# Designing a minibinder for a Deinococcus anti-sigma factor antagonist

The target, an anti-sigma factor antagonist from Deinococcus, or possibly one domain of it: MNRPPVDLNIEQRGTDAARSIHLSGRLDAHQVPAFLGAAQPLAPHTTLDLAGVTFMDSSGLAALVKLVRSAREQAASVEIVNVQDAVRLAMEITGLYAVLPIRTA

The starting design, a 74-residue minibinder: MREEKIRKAIYDQLESLINYDPGVLDEEDRRFVMETFKDFVKANGLTKLFLEVAEELRDIDSEKVEELRKFFKR

Here is the predicted structure of the unmutated complex.
Amino acid sequence: MNRPPVDLNIEQRGTDAARSIHLSGRLDAHQVPAFLGAAQPLAPHTTLDLAGVTFMDSSGLAALVKLVRSAREQAASVEIVNVQDAVRLAMEITGLYAVLPIRTA
Amino acid sequence: MREEKIRKAIYDQLESLINYDPGVLDEEDRRFVMETFKDFVKANGLTKLFLEVAEELRDIDSEKVEELRKFFKR
Repeated sequence: MNRPPVDLNIEQRGTDAARSIHLSGRLDAHQVPAFLGAAQPLAPHTTLDLAGVTFMDSSGLAALVKLVRSAREQAASVEIVNVQDAVRLAMEITGLYAVLPIRTA
Repeated sequence: MREEKIRKAIYDQLESLINYDPGVLDEEDRRFVMETFKDFVKANGLTKLFLEVAEELRDIDSEKVEELRKFFKR
């Protein structure tokens, strides 16, 4: 999918034990390598904050699945917070909302 | 929920699956997304809408659209 000039911004906060990764912009196939490079290796507890994410395609969704699967293999945790309407719909219609570790409150 | 929003969401996700780059993510990750997508579409009675959107994407890659159509009908 083509997009406006706004790319993905990635900001990391927290500690080696509990890290949060704050995303804004679009998470599509072009941005997946940068996202995975920033997120891996996973901290024991990682929070993905999607408050600024306005678009996510199937490649972005698959990248989330990869991280969640990796966390399970390492006995680490990932939670996903602040999912906005457009991304929530993408997760819902692909059936991933029910299987991703999304925290709503 | 407007059908228009659901249709666009299906379109965006299908287009991404057609243009999926295995050099970026492996096939296991792609297949998982495809399986959950198919399960949701079938469970929620969206198969007809899915197929209509898939036909709109045939100009991008008709062979891949046909593969996805068969996968989702199985």

The site on the target includes a helix running from S58 past K66 and R69, with F55, M56 and D57 just before it. V32 and P33 lie to one side, and a largely hydrophobic stretch from L89 to V99 lies to the other. The binder meets this surface with its first two helices and the loop between them.

All structures and changes in binding described here are computer predictions, not laboratory measurements.

## 1. A9D, Q13E and E15S

Binder A9 rests on the target's L89 and I93, Q13 hydrogen-bonds to target M56 and S58, and E15 has no lasting contact. What follows from swapping all three?

Result: The modelled interaction gets far weaker, and no reliable pose emerges. New acids beside hydrophobic residues and the target's D57 may be costly.

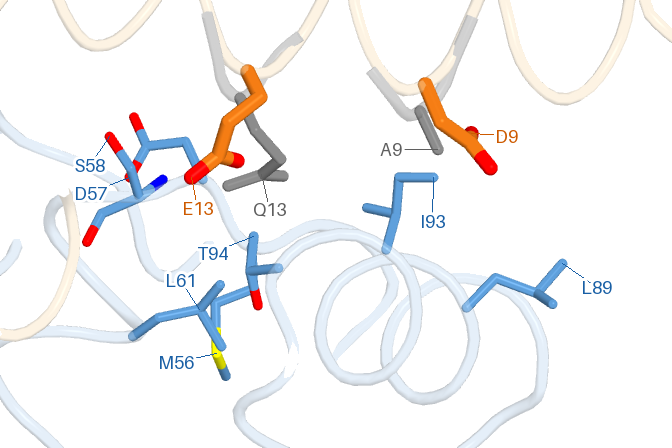
Q13E and A9D near target M56, S58, L89 and I93, with old side chains gray, new ones orange and target residues blue. Here and below, any dashes link polar atoms that lie close in one sampled model; some don't hold up in repeat predictions, and the text doesn't count them.

## 2. V24I and E28R

Binder V24 touches the target's V32 and P33, while E28 forms a salt bridge with target R69. How does a larger loop residue fare alongside a charge reversal?

Result: The pair is expected to help, and it becomes the best design so far. I24 keeps the same partners, R28 lies against R69 despite their like charges, and binder D29 gains contact with target A62. Improved packing may outweigh the lost bridge.

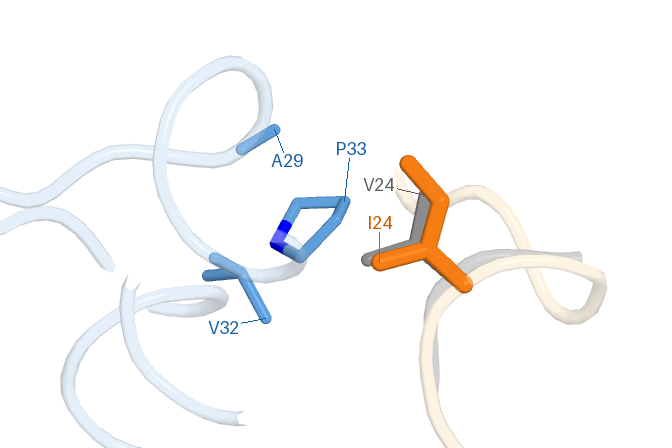
V24I beside target A29, V32 and P33.

## 3. T36N and D39G

Binder T36 hydrogen-bonds to the backbone of target T94 and touches G95 and L96. D39 has no regular partner. What do asparagine and glycine do here?

Result: The swaps are predicted to be harmless, but are not kept. N36 retains the packing without the hydrogen bond, suggesting that this bond is dispensable.

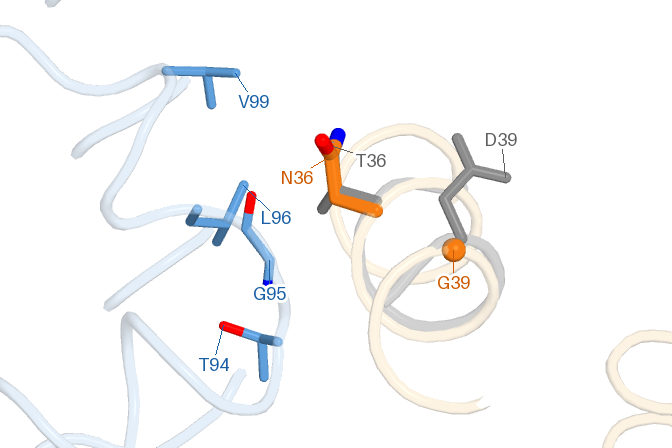
T36N and D39G near target T94, G95 and L96.

## 4. I24V, R28Q and F32M

Binder I24 touches target V32 and P33, R28 meets R69, and F32 sits on V65, L96 and V99. What happens with smaller side chains at all three?

Result: This is a poorer predicted binder. V24 keeps its partners, but Q28 only grazes R69 and M32 holds just V65. Losing the ring's reach to L96 and V99 is a plausible cause.

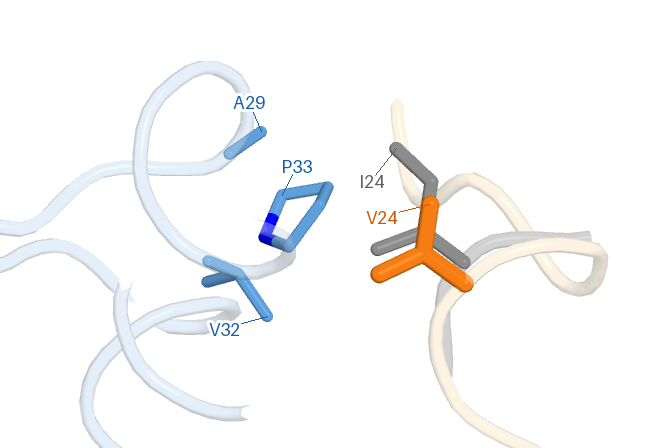
I24V beside target A29, V32 and P33.

## 5. K5L and Q13E

Binder K5 just brushes target L89, while Q13 bonds to the backbones of target M56 and S58. How do leucine and glutamate compare?

Result: The modelled interaction gets weaker. L5 still only brushes L89, and E13 keeps the bonds to S58 but loses M56 and I93. Glutamate lacks glutamine's side-chain hydrogen-bond donor, which may explain the lost bond.

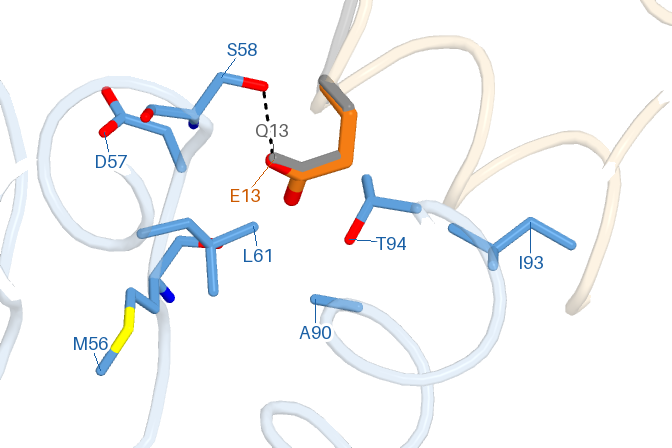
Q13E among target M56, D57, S58 and T94.

## 6. I10R and F40L

Binder I10 makes glancing contact with target I93, and F40 lies over E92, I93 and G95. What comes of arginine and leucine here?

Result: The pair is predicted to be severely damaging, leaving no dependable pose. Arginine may disrupt a hydrophobic spot, but the two swaps cannot be separated.

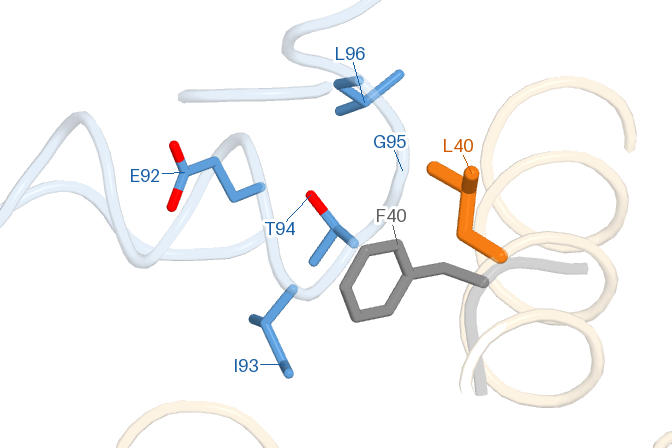
F40L laid onto the earlier design's pose, near target E92, I93 and G95.

## 7. I10L and S16Q

Binder I10 hardly reaches target I93, whereas S16 hydrogen-bonds to target D57, S58 and S59. What does an isomer at 10 do alongside a longer polar group at 16?

Result: The swaps are expected to hurt badly. L10 now rests on I93, but Q16 lies against F55 and D57 without serine's bonds. Binder Q13 also loses bonds to target S58, so the extra length probably disturbs this close fit.

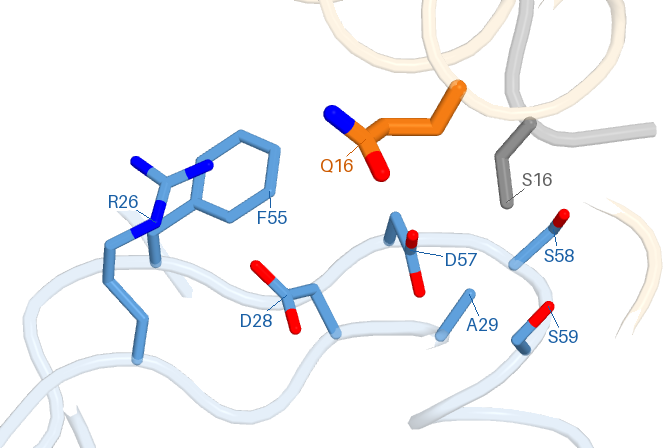
S16Q near target F55, D57, S58 and S59.

## 8. A9F and V33L

Binder A9 contacts target L89 and I93, and V33 contacts A62 and L96. What does more hydrophobic bulk do?

Result: The design is a much poorer predicted binder. F9 adds target A86 and A90, while L33 trades A62 for S58 and L61. The contacts do not explain the drop, though crowding is possible.

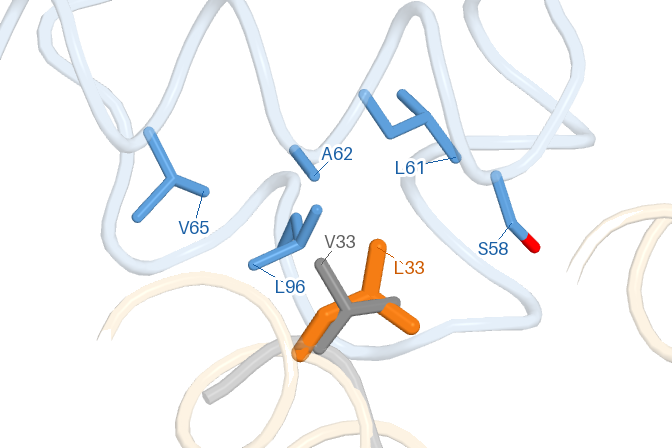
V33L among target S58, L61, A62 and L96.

## 9. D26E and F40S

Binder D26 has no stable contact, and F40 covers target E92, I93 and G95. What follows from lengthening the acid and replacing the ring with a hydroxyl?

Result: The modelled interaction gets stronger, making this the best design so far. E26 forms a salt bridge with target K66, and S40 hydrogen-bonds to the backbones of E92 and I93. The longer acid's reach and serine's fit at the helix end could both contribute.

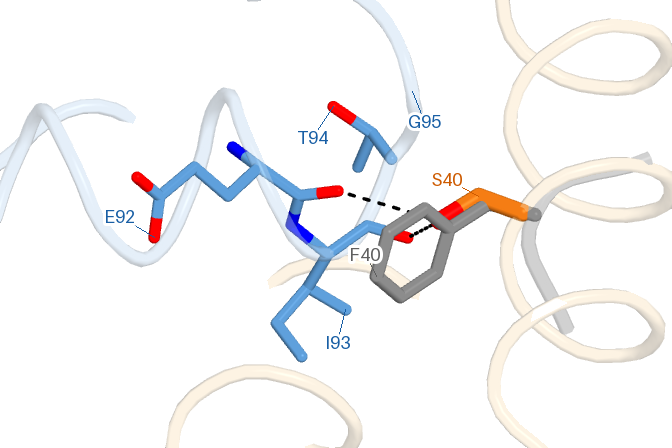
F40S beside target E92, I93 and G95.

## 10. A9R and S16R

Binder A9 touches target L89, and S16 bonds to target D57, S58 and S59. How does arginine fare at both positions?

Result: The pair is predicted to be very harmful, and the binder finds no convincing pose. Although D57 offers an opposite charge, arginine may be too large for these places.

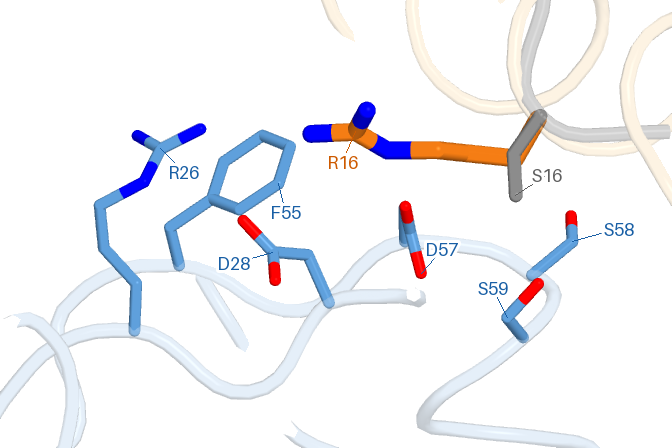
S16R laid onto the earlier design's pose, near target D57, S58 and S59.

## 11. L25F, R28I and F32E

Binder L25 nestles among target V32, S59, A62 and A63. R28 meets target R69, and F32 covers V65, L96 and V99. What happens when ring, branch and charge are redistributed?

Result: The modelled interaction gets much weaker, and the pose shifts. F25 moves to target H30, I28 to V32 and A62, and E32 bridges to R69. That bridge apparently cannot make up for the displaced hydrophobic contacts.

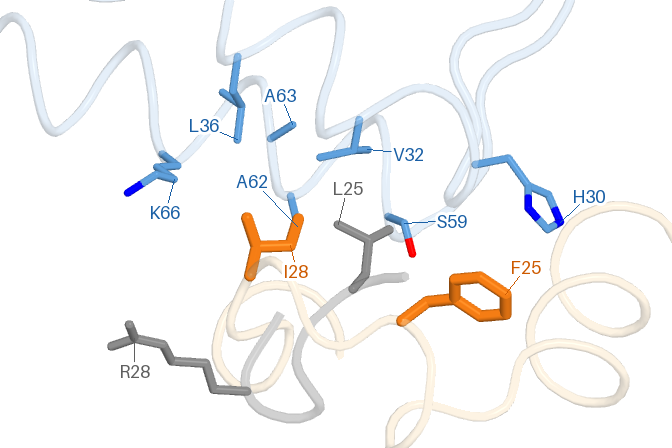
L25F and R28I near target H30, V32 and A62, with the old binder laid onto the new pose.

## 12. A9L and V33L

Binder A9 sits on target L89, and V33 on A62 and L96. What does leucine do at each?

Result: The swaps are predicted to be tolerated, with no real gain, and are set aside. L9 touches target L89 and A90, and L33 touches S58, T94 and L96. This makes F9 the likelier problem in step 8, though the surrounding design has changed.

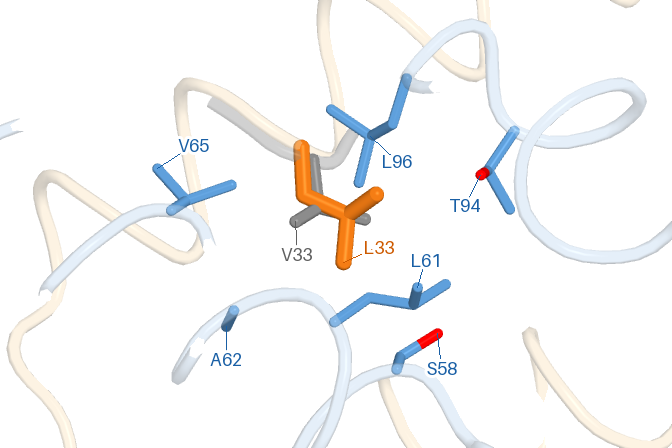
V33L among target S58, T94 and L96.

## 13. I6V, I24V and L25V

Binder I6 touches target I93, I24 touches V32 and P33, and L25 touches V32, S59, A62 and A63. What if each shrinks to valine?

Result: Predicted binding is about the same, and the best design so far stands. V6 keeps I93, V24 meets A29 and V32, and V25 keeps S59 and A62. Modest trimming seems acceptable, which points away from I24V as the cause in step 4.

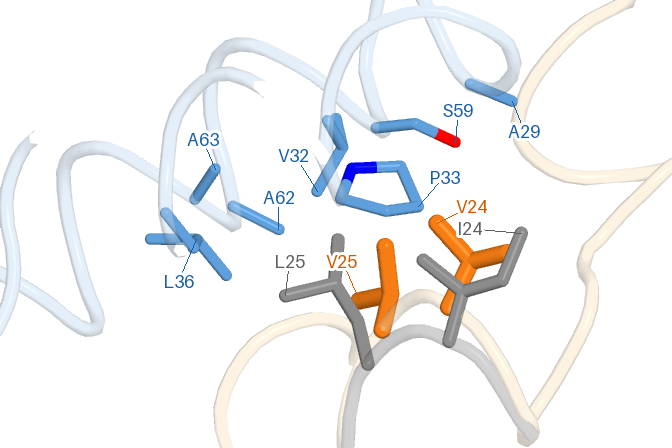
L25V and I24V near target A29, V32, S59 and A62.

## 14. S16D and F32W

Binder S16 bonds to target D57, S58 and S59, while F32 spans V65, L96 and V99. How do an acid and a larger ring compare?

Result: The pair is expected to hurt. D16 bonds to S58 and S59 but sits near the like-charged D57, and binder Q13 loses bonds to S58. W32 retains only V65. Charge repulsion and a poorly fitting ring are both plausible causes.

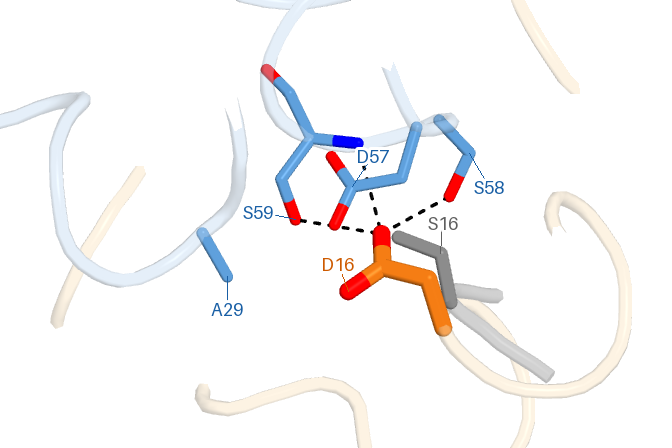
S16D beside target D57, S58 and S59.

## 15. R2S, S16A and A54L

Binder R2 and A54 make no consistent target contact, while S16 has its hydrogen bonds to target D57, S58 and S59. What happens when that hydroxyl goes and the other two change?

Result: The trio is predicted to be advantageous and becomes the best design so far. A16 fits against D57 and S58 without hydrogen bonds, while S2 and L54 have no steady target partners. Small size may matter more than polarity at 16, though the other swaps could act through the binder's fold.

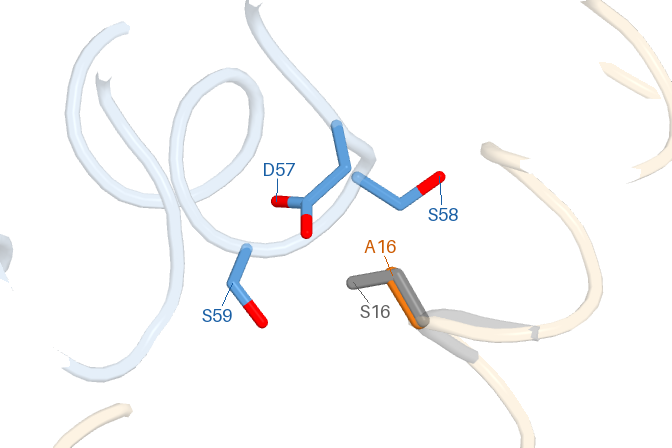
S16A beside target D57, S58 and S59.

## 16. A16N and Y20D

Binder A16 lies against target D57 and S58, and Y20 rests on A62. What do an amide and an acid bring?

Result: This is a poorer predicted binder. N16 bonds to S58 and S59, but binder Q13 loses bonds to S58, and D20 has no lasting contact. A larger residue at 16 again seems to disturb Q13, and losing the tyrosine may add to the cost.

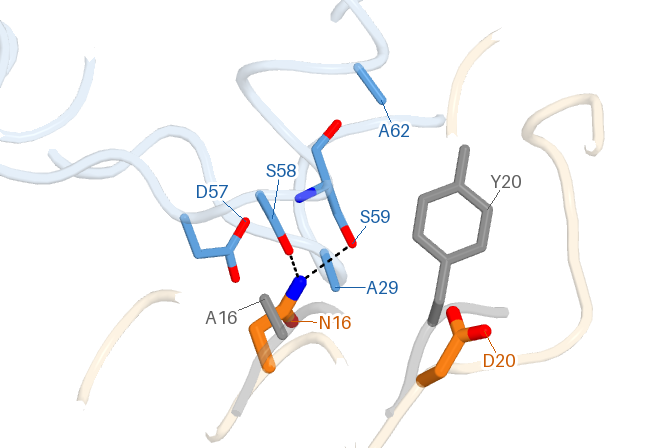
A16N and Y20D near target D57, S58, S59 and A62.

## 17. R28P, D29Q and F32H

Binder R28 meets target R69, D29 touches K66 and bridges to R69, and F32 covers V65, L96 and V99. What follows from recasting this part of the second helix?

Result: The modelled interaction weakens sharply. P28 loses contact, Q29 only skims A62, K66 and R69, and H32 scarcely reaches V65. Losing both the salt bridge and the hydrophobic cover probably matters, and proline may also strain the helix.

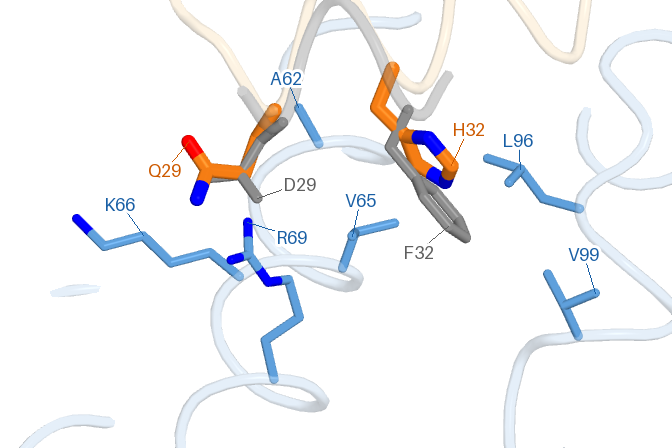
D29Q and F32H near target V65, K66, R69 and L96.

## 18. Q13Y and D29V

Binder Q13 bonds to target M56 and S58, and D29 pairs with R69. How do an aromatic and a branched side chain fare?

Result: The swaps are predicted to be highly damaging. Y13 lies on S58, L61 and T94, keeping only its backbone bond to S58. V29 touches A62, V65 and K66 but cannot form a salt bridge. The added packing seems a poor trade for those polar contacts.

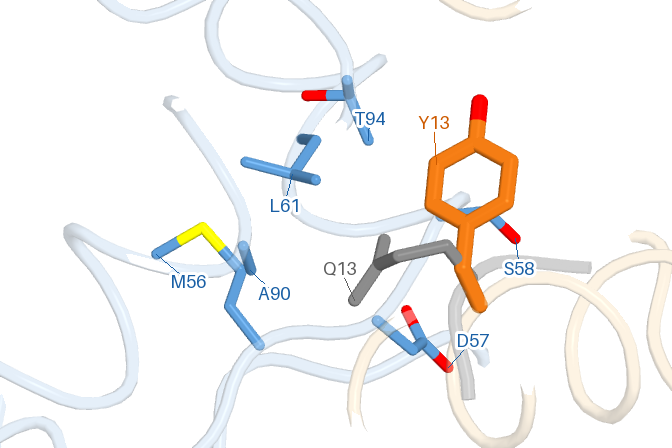
Q13Y among target M56, S58, L61 and T94.

## What this target wants

The best design overall comes from step 15. It carries R2S, S16A, V24I, D26E, E28R, F40S and A54L, and is a far better predicted binder than the start, with a confidently modelled interface.

Its sequence: MSEEKIRKAIYDQLEALINYDPGILEERDRRFVMETFKDSVKANGLTKLFLEVLEELRDIDSEKVEELRKFFKR

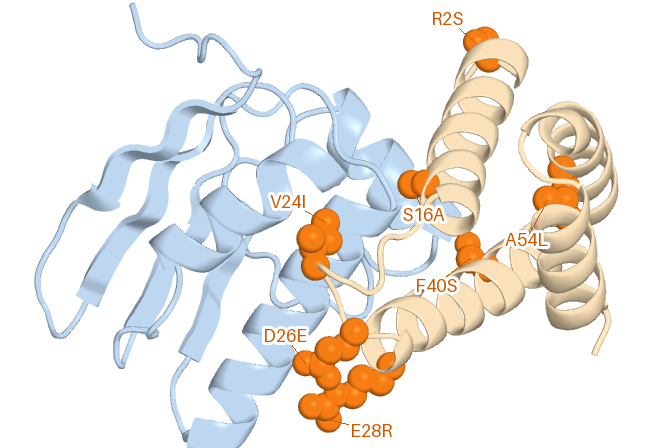
The final complex, with the target pale blue, the binder pale orange and side chains that differ from the start as orange spheres.

Because the swaps came in groups, each position's role is inferred. On the binder's first helix, the predictions favor glutamine at 13, bonding to target M56 and S58, and alanine or serine at 16, against D57 and S58. Alanine or leucine suits position 9, beside target L89.

In the binder's loop, they favor aliphatic residues at 24 and 25, over the target's V32, P33 and A62 region. Acids at binder 26 and 29 complement target K66 and R69, although R28 shows that a nearby positive charge is acceptable. Further along the second helix, the favored choices are phenylalanine at 32, covering target V65, L96 and V99, valine or leucine at 33, and serine at 40, bonding to the backbones of E92 and I93. Binder F37, never varied, also rests on target I93 and T94.

The predictions disfavor charged or aromatic residues at binder 9, anything larger than serine at 16, and replacing Q13, F32 or the acid at 29.